# Minibinder substitutions against a Rhodocyclales TlpA family protein disulfide reductase

Target sequence: MGRVLLCCAVAFAPNAGAAGVDSLFAATLVGTDGGEMALADYRGKPLVVNFWARWCVPCRTELPELAALQAEYAERGLTVLGIAVEDDPAAVREFLAAYGVKYPVGLGRSKAIWLMQTLGNTGSGMPFTLVIDRHGEIVLRKLGLFHKADFEAVAGSLLE

Starting minibinder, 73 residues: SSEEQEEIDLRDLTPEELRQIIRFLERIIRELEAGEGIEGMKIDPEDPEGYQEALQFFKRRLRLVKKYLKKVQ

This is the structural model for those sequences.
Amino acid sequence: MGRVLLCCAVAFAPNAGAAGVDSLFAATLVGTDGGEMALADYRGKPLVVNFWARWCVPCRTELPELAALQAEYAERGLTVLGIAVEDDPAAVREFLAAYGVKYPVGLGRSKAIWLMQTLGNTGSGMPFTLVIDRHGEIVLRKLGLFHKADFEAVAGSLLE
Amino acid sequence: SSEEQEEIDLRDLTPEELRQIIRFLERIIRELEAGEGIEGMKIDPEDPEGYQEALQFFKRRLRLVKKYLKKVQ
């Protein structure tokens, strides 16, 4: 009863992280190939942005579901974007290959720490997932496991 | 180098923003050393290497951010 209301209230924080979304898209990360990954290239797209790390146990358990989400919704314009709280591109690339992750992932290093804070994750826990619409508005912010049902709760308005 | 890459990551941040990162890093390291882990996450009890990798990652960040803050303030 009250738990459902509290969940909905937490998920609806429309102005949290407005400066954080600008900082997110202004960032250039190192890709898993060692090259540059300019996050501005993802502005204007419906996005699932996932902060994670190899050593984060619940983060690892959600990677296959995020990969499946990307595969299911890519033709409707969805991009899943991973931001690894990591600093070793080769280690991250090898790990992602073992988990079948094919969506883009960049290494956030110290920048990821700042980005999480400006996006409203002051507790700094992971996994941390945002759903951002094509206008740059955060429509869902989740600390903890992100499931397909969480995405589907916002998919209608996101993908229209 | 690691220092040069870190400066690129941090050069758009104010000293106060850098201090916020440092406070976060100090807290996370304290929590990991106490065996508590990061909020909503636990180190796999059968993966001590994962715990050590996380701790070393955050310690590297703390060292690099502190060094950069001293340069720019």
């Amino acid at each position: 009863m009250g738990r459902v209301l509290l969940c909905c209230a937490v998920a609806f924080a429309p102005n949290a992280g407005a400066a954080g979304v600008d900082s997110l898209f202004a960032a250039t990360l190192v890709g898993t190939d060692g090259g540059e990954m300019a996050l501005a290239d993802y502005r204007g797209k419906p996005l699932v942005v996932n902060f994670w790390a190899r050593w984060c146990v619940p983060c690892r358990t959600e990677l296959p579901e995020l990969a499946a989400l990307q595969a299911e919704y890519a033709e409707r314009g969805l991009t899943v974007l991973g931001i690894a709280v990591e600093d070793d591109p080769a280690a991250v690339r090898e790990f992602l290959a073992a988990y079948g992750v094919k969506y883009p992932v960049g290494l956030g290093r110290s920048k990821a720490i700042w980005l999480m804070q400006t996006l409203g994750n002051t507790g700094s826990g992971m996994p941390f997932t945002l759903v951002i619409d094509r206008h740059g508005e955060i429509v869902l912010r989740k600390l903890g496991l992100f499931h397909k049902a969480d995405f589907e709760a916002v998919a209608g308005s996101l993908l229209e | 180098s690691s220092e040069e890459q870190e400066e690129i990551d941090l050069r758009d941040l104010t000293p106060e923003e850098l201090r916020q990162i440092i406070r976060f890093l100090e807290r996370i390291i304290r929590e990991l050393e106490a065996g508590e882990g990061i909020e909503g996450m636990k180190i796999d009890p059968e993966d001590p290497e994962g715990y050590q990798e996380a701790l070393q990652f955050f310690k590297r960040r703390l060292r690099l951010v502190k060094k950069y803050l001293k340069k720019v303030q």

The site on this TlpA family reductase combined exposed hydrophobic side chains with charged loops. In the starting design, binder helix 1 lay against target Arg109, Ser110 and Lys111, while helix 2 covered target Ile113 and Trp114. The following binder loop and helix 3 met target Trp55, and helix 3 also reached target Val85, Glu86 and Asp87.

All structures and effects described here were computed, and none came from measurement. Each step altered the running best binder, initially the starting design.

## Step 1: Methionine in place of Ile38, asparagine in place of Phe57

Predicted affinity fell sharply with this pair. Ile38 had rested on target Trp55, and Phe57 on target Val85, Glu86, Asp87 and Arg109. The variant could not be placed reliably, and any cost of lost packing could not be assigned to either substitution alone.

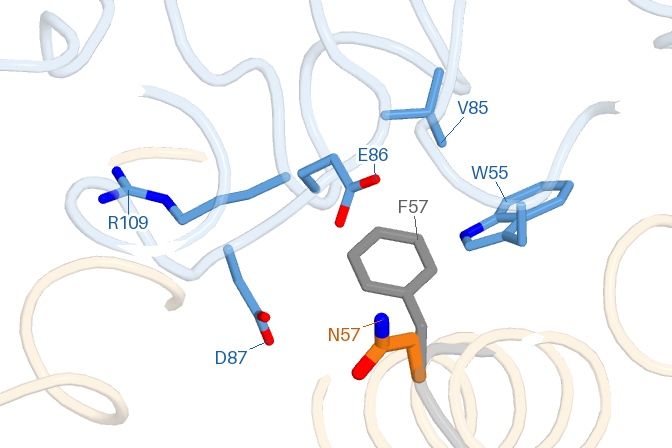
Asparagine (new, orange) in place of Phe57 (old, gray), overlaid on the earlier pose near target Val85, Asp87 and Arg109 (blue). Here and below, any dashes link polar atoms that lie close in one sampled model; the text follows the consensus of the predictions, so the two can differ.

## Step 2: Histidine in place of Met41

The modelled interaction was essentially unchanged, so methionine stayed. Histidine kept this loop position against target Trp55 and exchanged target Cys56 for Gly125 and Met126, apparently an even trade.

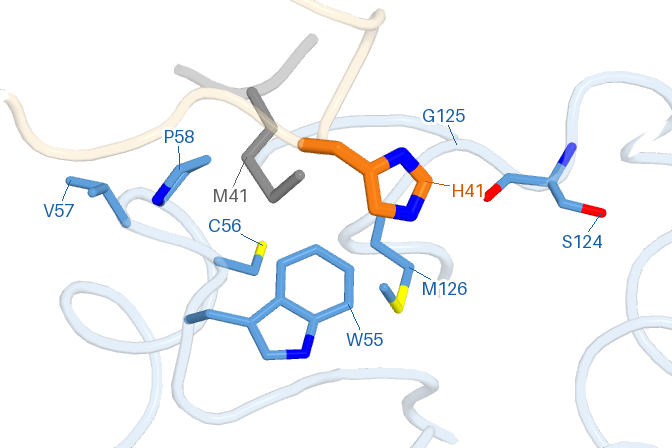
Histidine in place of Met41, beside target Trp55, Cys56, Gly125 and Met126.

## Step 3: Arginine in place of Phe58

Arginine made the modelled interaction much weaker and left the binding geometry uncertain. Phe58 in helix 3 had leaned against target Trp55, where a charged group was probably a poor replacement for a nonpolar ring.

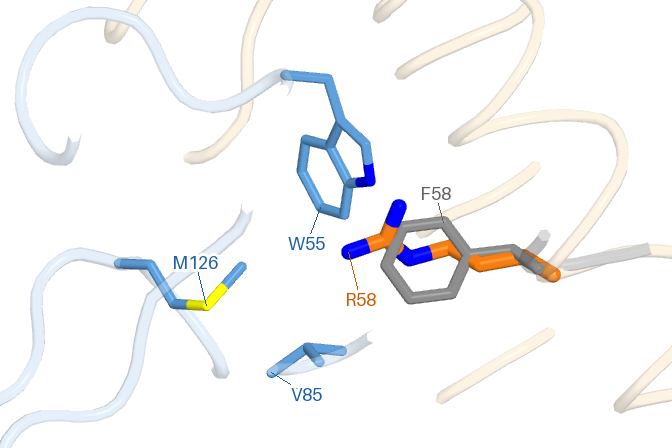
Arginine in place of Phe58, overlaid on the earlier pose near target Trp55, Val85 and Met126.

## Step 4: Valine in place of Glu17, tryptophan in place of Glu53

Together these greatly decreased predicted affinity. Glu17 in helix 2 had touched target Trp114, while Glu53 in helix 3 had contacted target Trp55 and formed a salt bridge with target Arg54. No dependable arrangement emerged, and the two effects could not be separated.

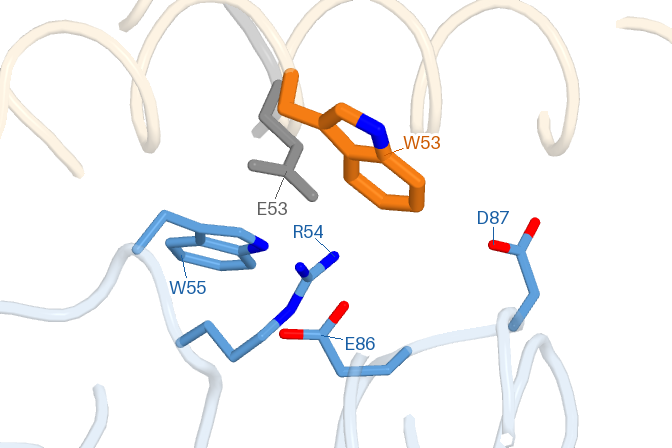
Tryptophan in place of Glu53, overlaid on the earlier pose near target Arg54 and Trp55.

## Step 5: Tyrosine in place of Asp9

A large drop in predicted affinity followed. Asp9 in helix 1 had made a salt bridge with target Arg109 and a hydrogen bond from its backbone to target Lys111. The rigid ring may have been too bulky, though the variant's placement was too uncertain to confirm this.

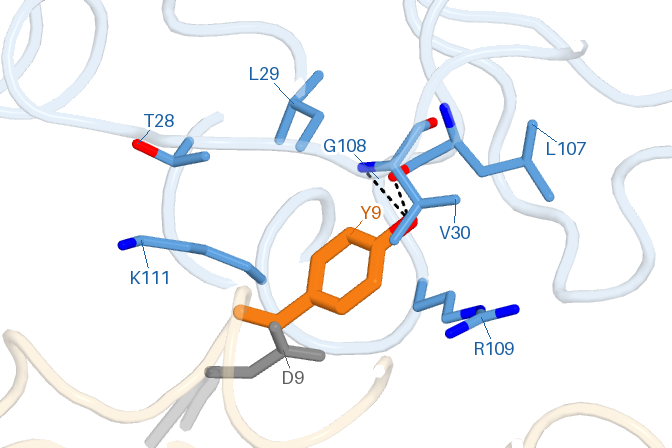
Tyrosine in place of Asp9, near target Leu29, Arg109 and Lys111.

## Step 6: Asparagine in place of Arg61

The modelled interaction became far weaker, with no trustworthy complex. Arg61 in helix 3 had paired with target Asp87 and hydrogen-bonded to target Ser110. Short, neutral asparagine presumably lacked the reach and charge for that role.

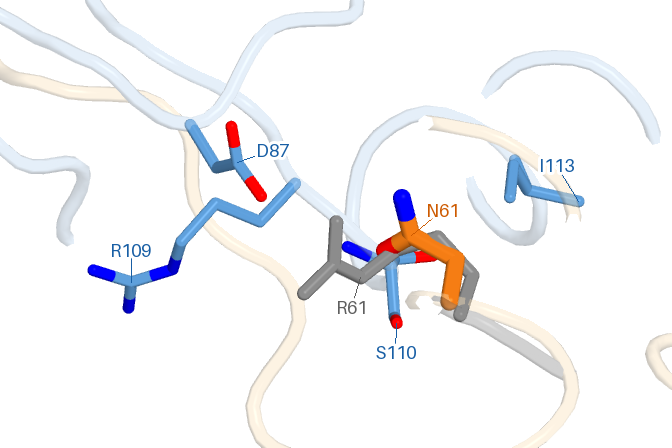
Asparagine in place of Arg61, overlaid on the earlier pose near target Asp87 and Ser110.

## Step 7: Serine in place of Ile21

Predicted affinity decreased steeply. Ile21 in helix 2 had sat against target Trp114, which serine only grazed, suggesting that the indole needed a larger nonpolar partner. The backbone hydrogen bond from binder Asp9 to target Lys111 also disappeared.

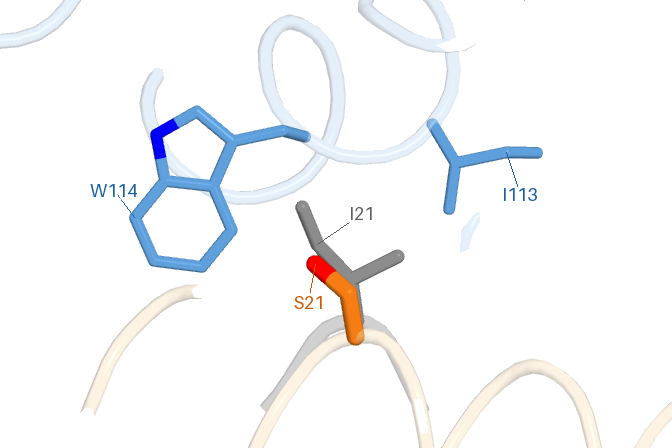
Serine in place of Ile21, beside target Ile113 and Trp114.

## Step 8: Histidine in place of Arg60

This substitution weakened the modelled interaction. A salt bridge from helix 3 to target Asp87 gave way to a marginal contact. Gains elsewhere, including a hydrogen bond from binder Gln20 to target Gln117, apparently did not compensate.

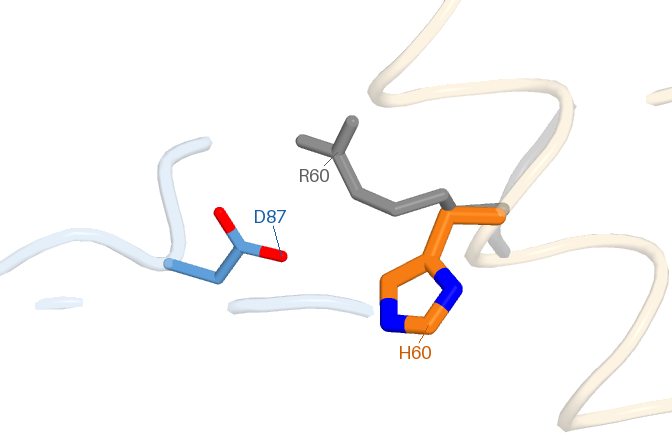
Histidine in place of Arg60, near target Asp87.

## Step 9: Leucine in place of Phe57

Leucine lowered predicted affinity greatly, and the binder's position became unreliable. The phenylalanine ring had spanned target Val85, Glu86, Asp87 and Arg109. Because leucine is also hydrophobic, the result suggested that the broad, flat shape mattered.

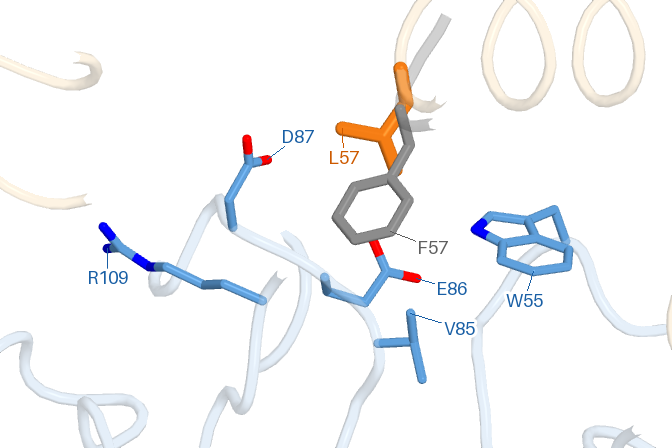
Leucine in place of Phe57, near target Val85, Glu86, Asp87 and Arg109.

## Step 10: Glycine in place of Lys42

The modelled interaction became far stronger, and this variant became the running best. Lys42 had only brushed target Val57 and Pro58, whereas glycine formed a backbone-to-backbone hydrogen bond with Val57. Binder Gly40 gained a similar bond with target Met126, and binder Ile43 settled against target Trp55. Glycine permits backbone angles that other residues resist, which may have let the loop fit more closely.

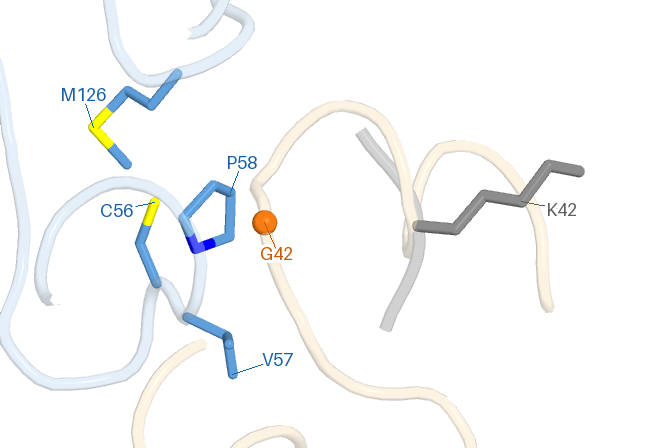
Glycine in place of Lys42, with the old binder overlaid on the new pose near target Val57, Pro58 and Met126.

## Step 11: Glycine in place of Arg60

Predicted affinity held about level, and arginine was retained. Glycine gave up the salt bridge to target Asp87 and made no lasting contact. The bridge thus seemed dispensable in this background, so its loss may not fully explain the earlier histidine result.

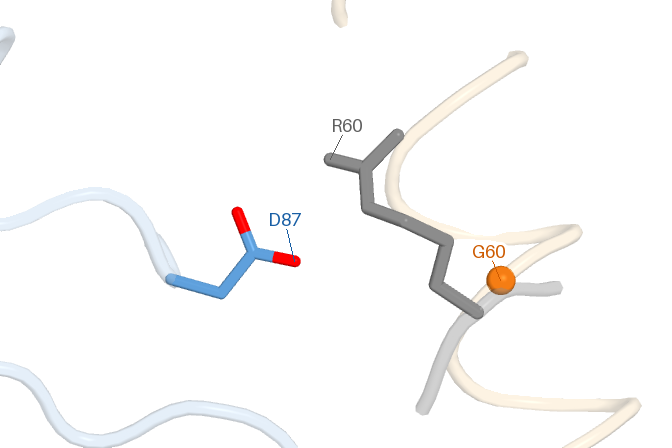
Glycine in place of Arg60, near target Asp87.

## Step 12: Glutamate in place of Phe24, alanine in place of Gly40

Predicted affinity increased, and both substitutions were carried forward. In helix 2, Glu24 lost the ring's contact with target Trp114 but stayed against target Ile113 and Gln117, adding hydrogen bonds to target Gln117 and Ser124. Ala40 preserved the backbone bond to target Met126, and binder Arg27 gained a hydrogen bond to the backbone of target Gly123. Glutamate plausibly suited this polar edge, although neither substitution was tested alone.

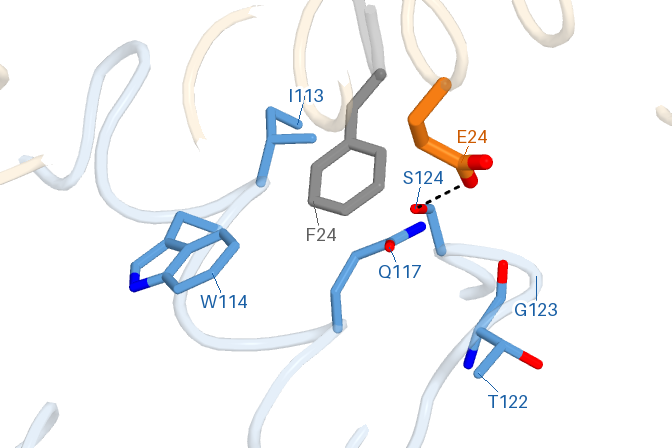
Glutamate in place of Phe24, beside target Ile113, Trp114, Gln117 and Ser124.

## Step 13: Arginine in place of Asp9

Reversing the charge made little difference to predicted affinity and was not kept. Arginine lost the salt bridge to target Arg109 but hydrogen-bonded to the backbone of target Thr28 and Leu29, perhaps offsetting the loss. Its own backbone remained bonded to target Lys111.

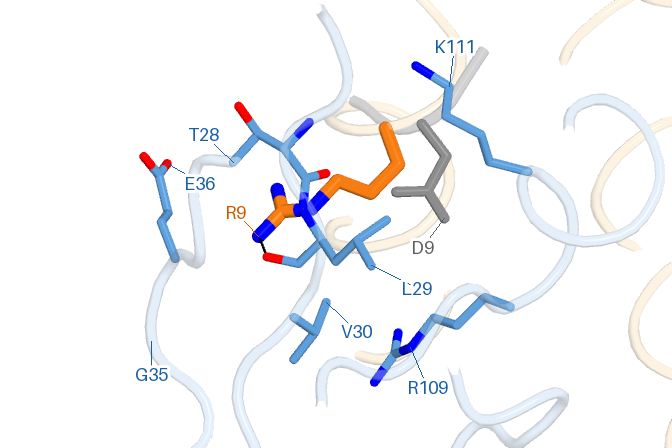
Arginine in place of Asp9, near target Thr28, Leu29, Arg109 and Lys111.

## Step 14: Tyrosine in place of Ile43

With tyrosine, the modelled interaction got weaker. Isoleucine in the binder loop had nestled against target Trp55, which the larger ring scarcely reached. A compact, branched side chain seemed the better fit.

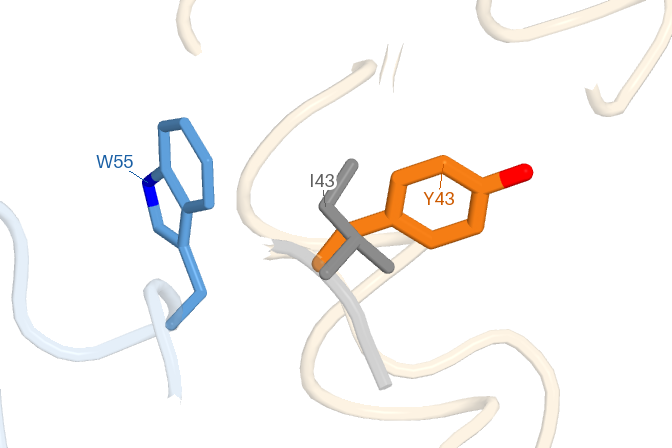
Tyrosine in place of Ile43, beside target Trp55.

## Step 15: Valine in place of Asp9

Valine strengthened the modelled interaction and joined the running best. It replaced the salt bridge with packing against target Leu29, Arg109 and Lys111, keeping the backbone bond to Lys111. A small hydrophobic group probably suited the leucine and the hydrocarbon stems of the basic residues. Nearby, binder Ser2 gained hydrogen bonds to target Arg109, although binder Ile21 and Leu25 lost contact with target Ile113.

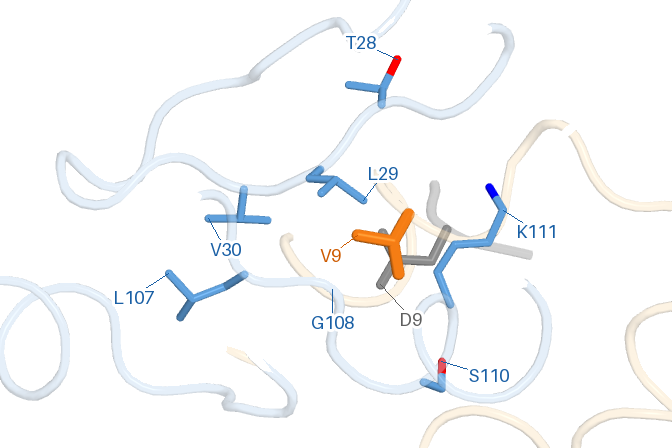
Valine in place of Asp9, beside target Leu29, Val30 and Lys111.

## Step 16: Leucines in place of Glu53 and Ala54

The pair caused a large decrease in predicted affinity. Ala54 had lain against target Trp55, with Glu53 at its fringe. Leu54 instead met target Ile113, which Leu53 skimmed, and binder Glu24 and Arg27 lost hydrogen bonds to the target. Added bulk may have displaced helix 3, though neither leucine could be singled out.

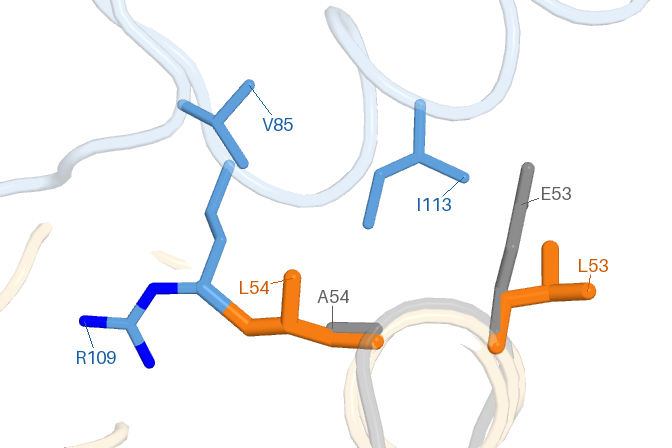
Leucines in place of Glu53 and Ala54, with the old binder overlaid on the new pose near target Val85, Arg109 and Ile113.

## Step 17: Threonine in place of Val9, tyrosine in place of Ala54

The modelled interaction weakened greatly, leaving no credible geometry. Threonine brought a hydroxyl where valine had met target Leu29, and tyrosine added bulk where alanine had met target Trp55. Either or both could have been responsible.

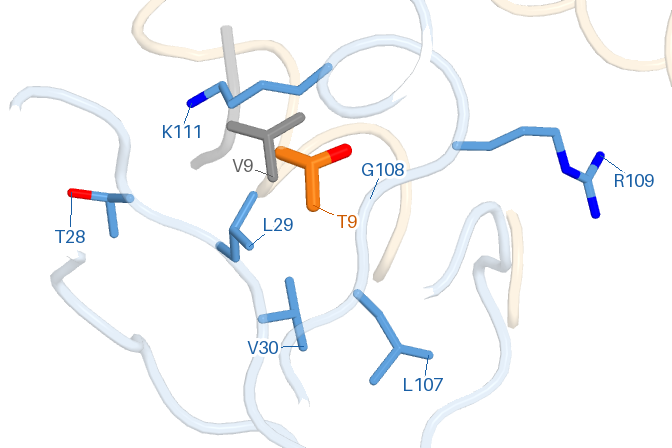
Threonine in place of Val9, near target Leu29, Arg109 and Lys111.

## Step 18: Leucine in place of Val65

Predicted affinity hardly moved, and valine stayed. Both side chains made only glancing contact with target Ser110, consistent with a peripheral position on helix 3.

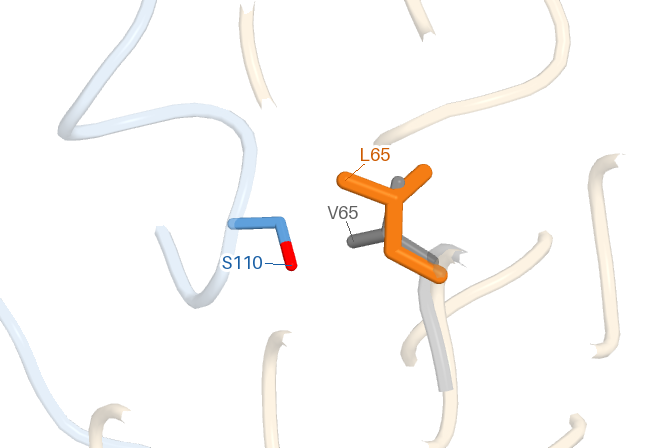
Leucine in place of Val65, near target Ser110.

## The design with Val9, Glu24, Ala40 and Gly42

The best design overall came from step 15: SSEEQEEIVLRDLTPEELRQIIRELERIIRELEAGEGIEAMGIDPEDPEGYQEALQFFKRRLRLVKKYLKKVQ

Its predicted affinity was far above that of the start, and its interface was modelled with confidence.

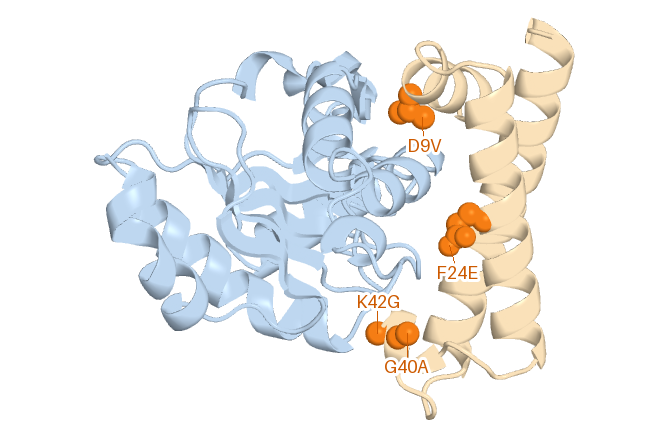
The final complex, with the target pale blue, the binder pale orange and side chains differing from the start as orange spheres.

The predictions favored nonpolar cover for the target's tryptophans: binder Ile21 against Trp114, and binder Ile43, Phe57 and Phe58 around Trp55. They also favored a long, positive side chain at binder position 61 facing target Asp87, compact valine at position 9, and glycine at position 42 for backbone pairing with target Val57. Binder Glu24 and Ala40 were favored as a pair.

Binder positions 41 and 65 tolerated the substitutions tried, while position 60 gave mixed results. The predictions argued against tyrosine at 9 or 43, serine at 21, and giving up the rings at 57 and 58. Enlarging binder Ala54 also looked risky, although it was only tried alongside other substitutions.